The starting design was a nanobody modelled against an SRPBCC family protein from the Terrabacteria group. Nothing described here was made or assayed, and every structure and binding effect is a prediction.

Target sequence: MAAIRESIEIERRPEDVFAYLDALARHGEWQQSIVSVQVAGDTPTKVGTRATETRRVGGRQQAVTYEITEHNPPRSFAFRGIDGPIRPVGRGTVEPLGDGSRSRLTLELDFEGHGIGKLLRPMVVRQARKQVPQDHQRLKQRLESGAA

Starting nanobody, numbered sequentially rather than by an antibody scheme: EVQLVESGGGVVQPGGSLRLSCAASGFTFSDYVMHWVRQAPGKGPEWVSSISPSGSETLYADSVKGRFTISRDNSKNTLYLQMNSLRPEDTALYYCARTIVSVFGPGFISFEIDYSSQGTLVTVSS

Modelled complex:
């Protein structure tokens, strides 16, 4: 059972929602603090694709790397962190609603703790439960406004 | 206002024991990972020990493992460090601290140690 399961309805068809999420280099458009995203290679996203996101946090830059572990456009994707003491493990699904002009995006997210990360996991889960809905609202706004 | 106030330091002979306390206020103590950090004269900070919010998980620097015990009493908002078999190299100003965690996006997690205390001095000498 994932520590976090969040769903949101978006007034865009699943292909649009998934394509925006799949544009890993564009994640800074709806996630604050991203300085850069470096995607390994220039090929389309697939299982095994790695991306390194660099963010400015508290006057420092921090980088994390994750790997795509499932990629089934336009319906589902999964990923895992591969470095650091706290490593996310997540799976998203995009379901059509109504006549297919709308979508339900569901994220299941958990975290693996390594070393000090085992101690931090409860704090991380608590904070993620607060933050994930806010991120999803920003994503929804971008997609529905046509800015995506 | 977040406050962390350490006590229990003093002068002790090698092989002796001390118990440090850290009184916390201004935040929900039981929600946080807590740490002990020390700074010897002329050196940078050195992490000593950490404890999970519930107290069920602990972690120690190799230099203190087996001699120091971190604990907490969430009903009293107090963190402890029991220091046994003290050595001259344990001489330092000891601070308690909490971890601040931020989550950005589904896979990005940042954390930092937040402290703003005076510390308590431990001197181990003959």
């Amino acid at each position: 059972m994932a520590a976090i399961r969040e769903s949101i309805e978006i007034e865009r068809r699943p292909e649009d929602v998934f394509a925006y999420l799949d544009a890993l280099a564009r994640h800074g458009e709806w996630q604050q603090s991203i300085v850069s995203v470096q995607v390994a290679g220039d090929t389309p996203t697939k299982v095994g694709t790695r991306a390194t996101e660099t963010r400015r946090v508290g006057g420092r830059q921090q980088a994390v790397t994750y790997e795509i572990t499932e990629h089934n456009p336009p319906r589902s994707f999964a990923f895992r962190g591969i470095d650091g003491p706290i490593r996310p493990v997540g799976r998203g699904t995009v379901e059509p609603l109504g006549d297919g002009s709308r979508s339900r995006l569901t994220l299941e997210l958990d975290f693996e703790g390594h070393g000090i990360g085992k101690l931090l996991r409860p704090m991380v889960v608590r904070q993620a439960r607060k933050q994930v809905p806010q991120d999803h609202q920003r994503l929804k706004q971008r997609l529905e406004s046509g800015a995506a | 206002e977040v406050q962390l106030v350490e006590s229990g330091g003093g002068v002790v002979q090698p092989g002796g024991s001390l118990r440090l306390s850290c009184a916390a206020s201004g935040f929900t103590f039981s929600d946080y990972v807590m740490h002990w950090v020390r700074q010897a004269p002329g050196k940078g900070p050195e992490w000593v020990s950490s404890i999970s919010p519930s107290g069920s998980e602990t972690l120690y620097a190799d230099s203190v493992k087996g001699r120091f015990t971190i604990s907490r009493d969430n009903s009293k908002n107090t963190l402890y460090l029991q220091m046994n078999s003290l050595r001259p190299e344990d001489t330092a100003l000891y601070y308690c601290a909490r971890t601040i965690v931020s989550v950005f996006g589904p896979g990005f997690i940042s954390f930092e140690i937040d402290y703003s205390s005076q510390g308590t001095l431990v001197t181990v000498s003959s």

The binder lay along a target helix, covering the hydrophobic Ile116, Leu119, Leu120 and Met123 with its own Tyr32, Val33, Ser52, Glu57, Leu59 and Thr99. Nearby, binder Asp31 formed a salt bridge with target Arg126. The long CDR3 loop supplied the rest of the interface, following the helix with Val101 and Val103 and reaching the target's strands with Phe104, Pro106, Phe108, Ile109 and Ser110. This design was the first baseline.

The L59Y mutant came out behind in the prediction. Binder Leu59 had rested against target Ile116, and with tyrosine there the complex could not be placed reliably. A compact aliphatic side chain may suit that contact better than a longer ring with a polar tip.

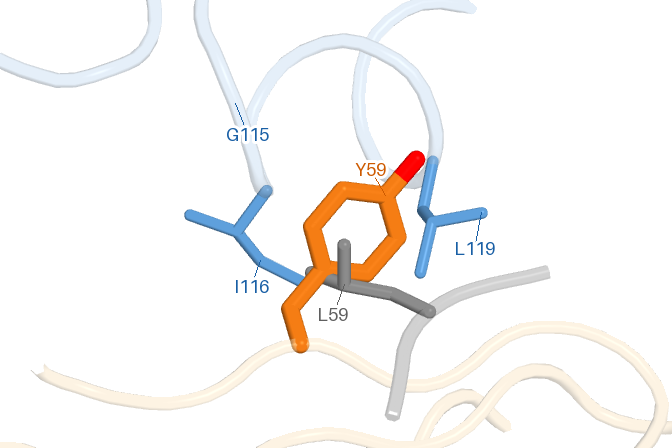
L59Y beside target Gly115, Ile116 and Leu119, with the old side chain in gray, the new one in orange and target residues in blue. These views use one predicted model apiece and draw its polar contacts as dashes; only those that persist from model to model count as bonds in the text.

Combining L59W with F104K had a negative predicted effect. Leu59 had met target Ile116, while Phe104 had lain against target Arg55 and Val57 and made a backbone hydrogen bond to Arg55. The mutant's pose was uncertain. A second large ring at 59 or a positive charge near the arginine could have been responsible.

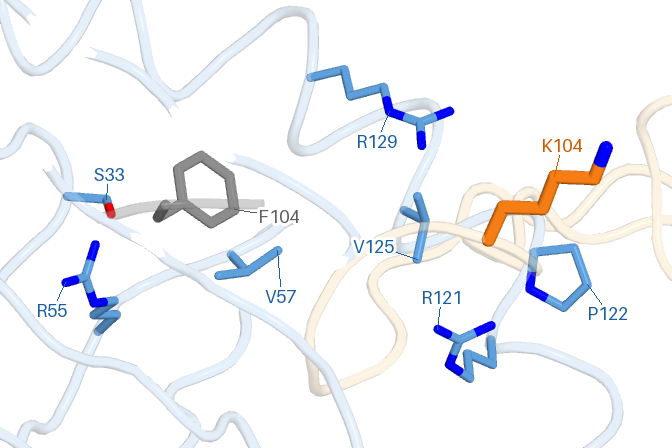
F104K laid onto the baseline pose, with target Ser33, Arg55 and Val57 among the residues drawn.

F104N, alone, also came out behind in the prediction. Asparagine could in principle keep the backbone hydrogen bond, but it offers little surface to target Arg55 and Val57. No dependable pose emerged, so the value of the ring's packing remained an inference.

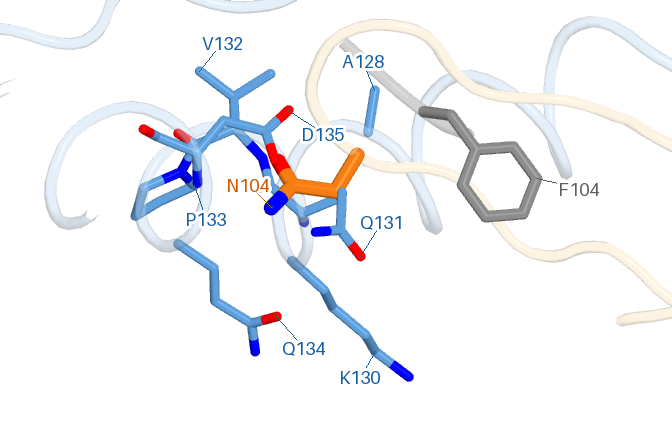
F104N laid onto the baseline pose, with target Ala128, Gln131 and Asp135.

For V101I with S110R, the predicted effect was negative. Val101 had contacted target Met123 and Val124, and Ser110 had touched target Val57 and hydrogen-bonded to Gln62. Neither replacement could be located with confidence, which left crowding at the helix and added charge at the strands equally possible.

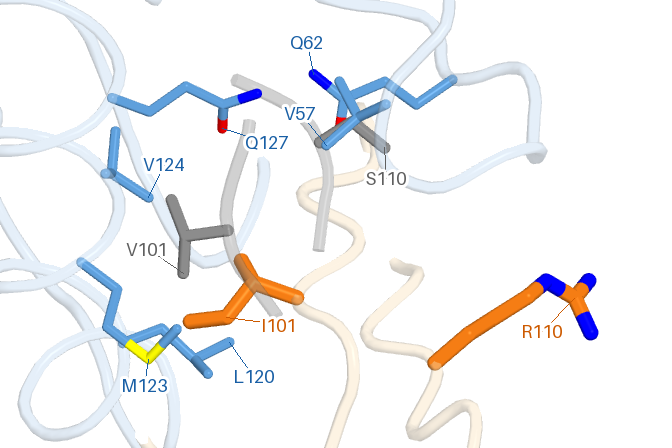
V101I and S110R with target Val57, Gln62, Met123 and Val124.

V103N fell behind the baseline in the prediction. The valine had packed against target Gln127 and Ala128, and the mutant had no well-defined pose. An amide there may have paid the cost of shedding water without finding a hydrogen-bond partner.

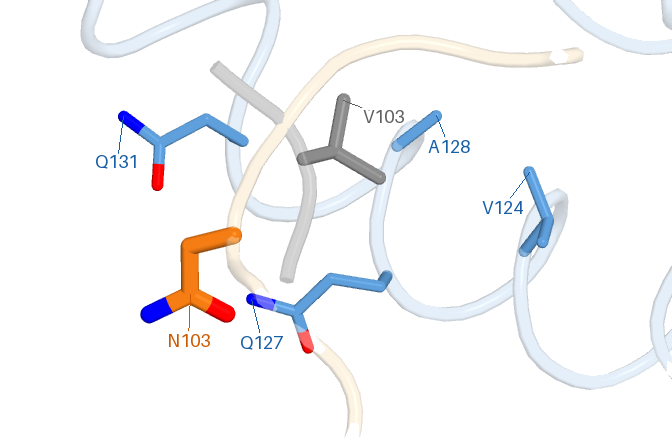
V103N laid onto the baseline pose, near target Val124, Gln127, Ala128 and Gln131.

The mutant carrying I51L and S110Y came out ahead in the prediction and became the baseline. Binder residue 51 only grazed target Leu119 before and after. Tyr110 gave up the serine's hydrogen bond to target Gln62 and packed against both Val57 and Gln62. Broader cover of the strands seemed the likelier source of the gain, although the mutations arrived together.

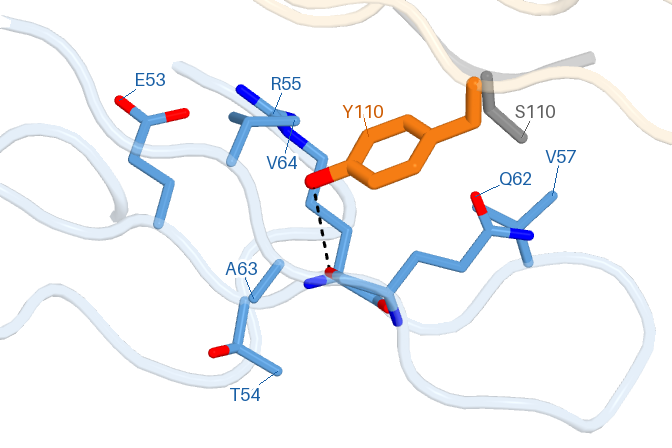
S110Y among target Arg55, Val57, Gln62 and Val64.

D31E with the reversion L51I came out about level in the prediction, so the baseline kept Asp31 and Leu51. Glu31 preserved the packing and salt bridge with target Arg126, and Ile51 again made only glancing contact with target Leu119. Unless two effects cancelled, either acid served, and the preceding gain owed more to Tyr110 than to Leu51.

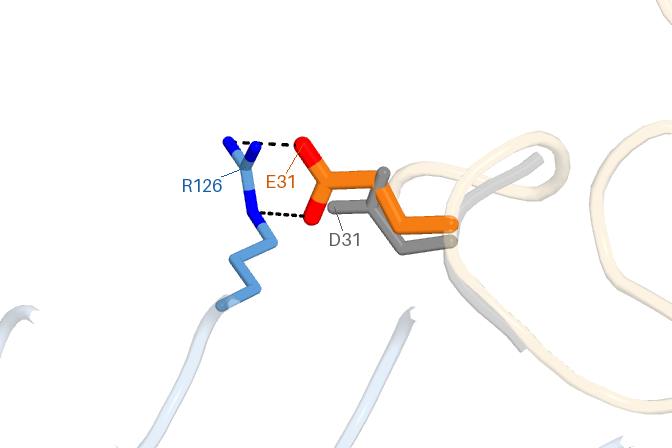
D31E beside target Arg126.

The predicted effect of F111I was strongly negative. The binder's Phe111 had contacted both Pro85 in a target loop and Leu120 in the helix, whereas the mutant gave no trustworthy pose. Isoleucine is also hydrophobic, so the ring's reach or flat shape probably mattered.

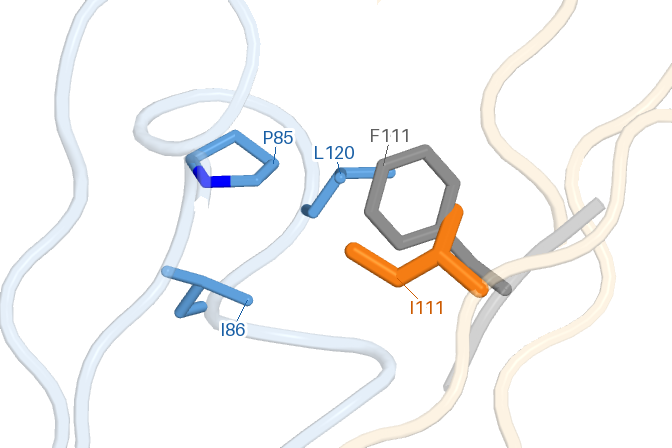
Binder mutation F111I with target Pro85, Ile86 and Leu120.

P53K came out far behind in the prediction. Pro53 had merely brushed target Leu119 and Met123, and the lysine's placement was unresolved, so the contacts did not explain the loss. Proline may have been holding the binder's CDR2 loop in shape.

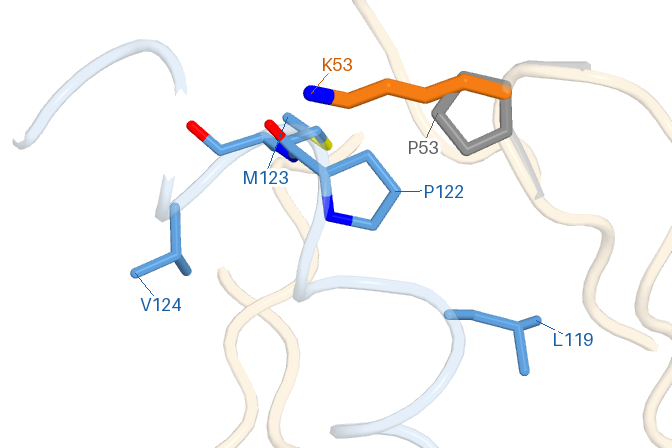
P53K laid onto the baseline pose, near target Leu119, Pro122, Met123 and Val124.

E57F had a large negative predicted effect. Binder Glu57 had leaned on target Leu119 without forming a salt bridge, so a hydrophobic replacement might have seemed compatible. The mutant could not be positioned reliably, however, and that contact offered no clear reason why.

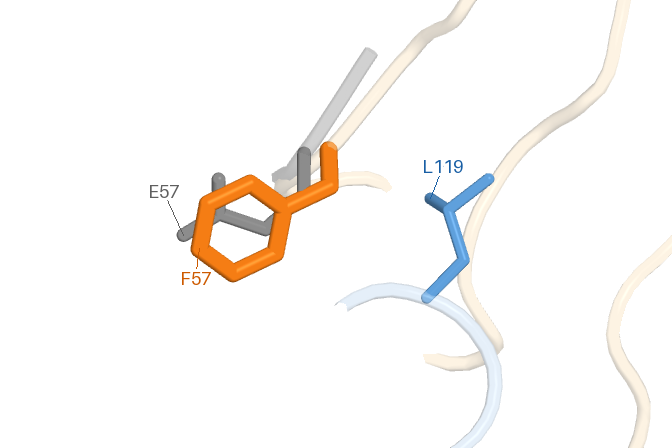
E57F beside target Leu119.

Together, Y32W and F104T landed far behind in the prediction. Tyr32 had covered target Met123, and Phe104 had covered target Arg55 and Val57, but the new contacts were uncertain. The result agreed with the earlier losses of the ring at 104, though the bulkier tryptophan could also have contributed.

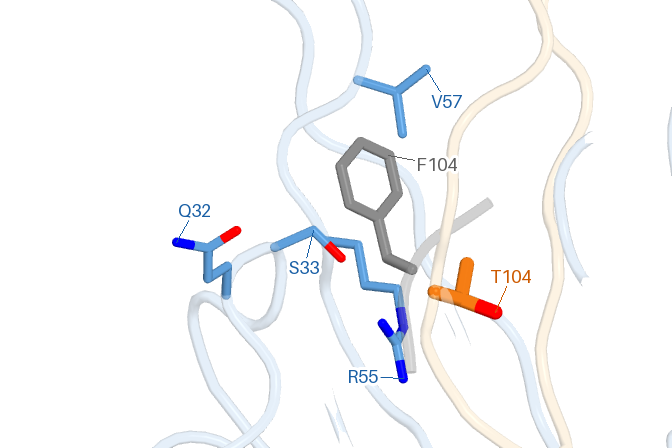
F104T with target Gln32, Ser33, Arg55 and Val57.

With S50H and G105D, the predicted effect was sharply negative. Ser50 had scarcely reached target Ile116 and Leu119, while the backbone of Gly105 had hydrogen-bonded to target Asp135. No credible pose remained. Aspartate could have repelled that target acid or strained the turn, and histidine could have crowded the serine's site.

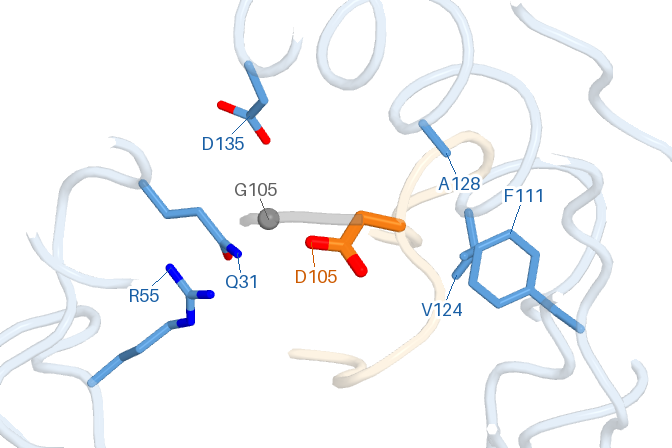
G105D laid onto the baseline pose, with target Gln31, Arg55 and Asp135 among the residues drawn.

F108Y paired with Y110P came out far behind in the prediction. In the baseline, Phe108 had contacted target Val64, and Tyr110 had contacted target Val57 and Gln62. The mutant's arrangement was unclear. Proline removes a ring and restricts the backbone, while tyrosine adds a hydroxyl at a nonpolar contact, and either could have hurt.

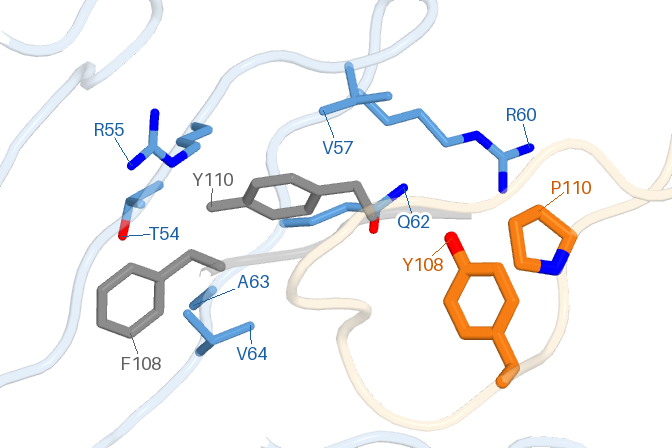
F108Y and Y110P laid onto the baseline pose, with target Arg55, Val57, Gln62 and Val64.

The combination of F104N and G105A had a strongly negative predicted effect. It altered the neighbours whose backbones had hydrogen-bonded to target Arg55 and Asp135, and it yielded no reliable pose. F104N had already lost alone, but against a different baseline, so the added cost of alanine could not be judged.

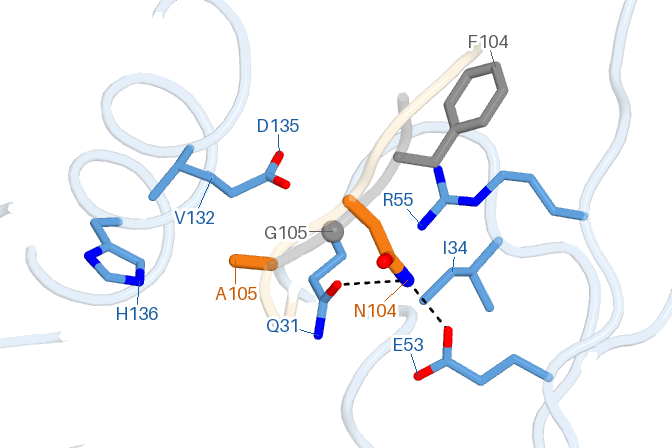
F104N and G105A with target Gln31, Glu53, Arg55 and Asp135.

G107H came out far ahead in the prediction and was carried forward. Gly107 had hardly touched target Pro88 and Phe111, whereas His107 hydrogen-bonded to target Glu53 and packed against Tyr66 and Phe79. Binder Ile109 also gained a contact with target Pro88. Histidine appeared to fill space that glycine had left empty, offering a ring to the aromatic residues and a hydrogen-bond donor to the acid.

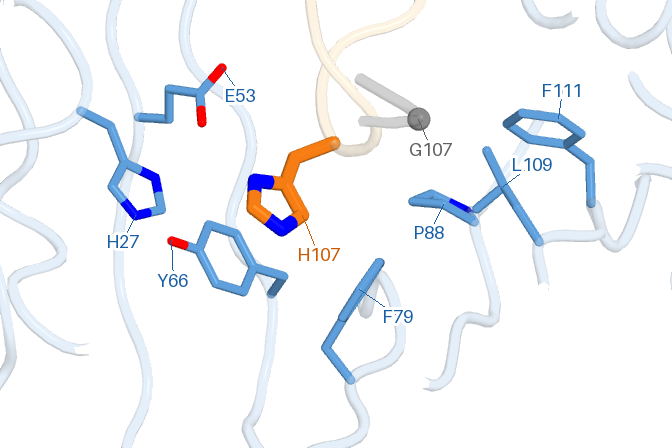
G107H among target Glu53, Tyr66, Phe79 and Pro88.

The best design overall carried I51L, G107H and S110Y. It came out far ahead of the start in the prediction, with a confidently modelled interface.

Final sequence: EVQLVESGGGVVQPGGSLRLSCAASGFTFSDYVMHWVRQAPGKGPEWVSSLSPSGSETLYADSVKGRFTISRDNSKNTLYLQMNSLRPEDTALYYCARTIVSVFGPHFIYFEIDYSSQGTLVTVSS

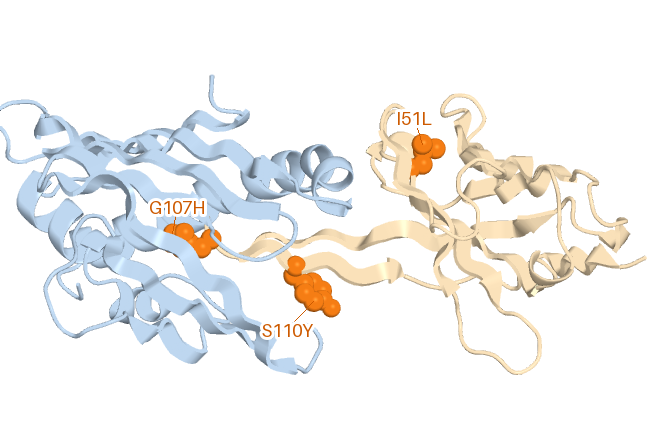
The final complex, with the target in pale blue, the binder in pale orange and the side chains from I51L, G107H and S110Y as orange spheres.

The predictions favored a binder whose CDR3 carried the interface with rings. These were His107 against target Glu53, Tyr66 and Phe79; Phe104, Phe108 and Tyr110 across the target strands from Arg55 to Val64; and binder Phe111 between target Pro85 and Leu120. Around them, the favored design kept aliphatic side chains at 59, 101, 103 and 109, glycine at 105 beside target Asp135, and an acid at 31 for target Arg126. Position 51 appeared to accept either leucine or isoleucine.

The predictions disfavored polar replacements at binder positions 103 and 104, aromatic ones at 57 and 59, lysine in place of Pro53, and isoleucine in place of Phe111. The mutations at 32, 50, 101, 105 and 108, along with arginine or proline at 110, fell behind only in pairs, so the case for avoiding each one was less certain.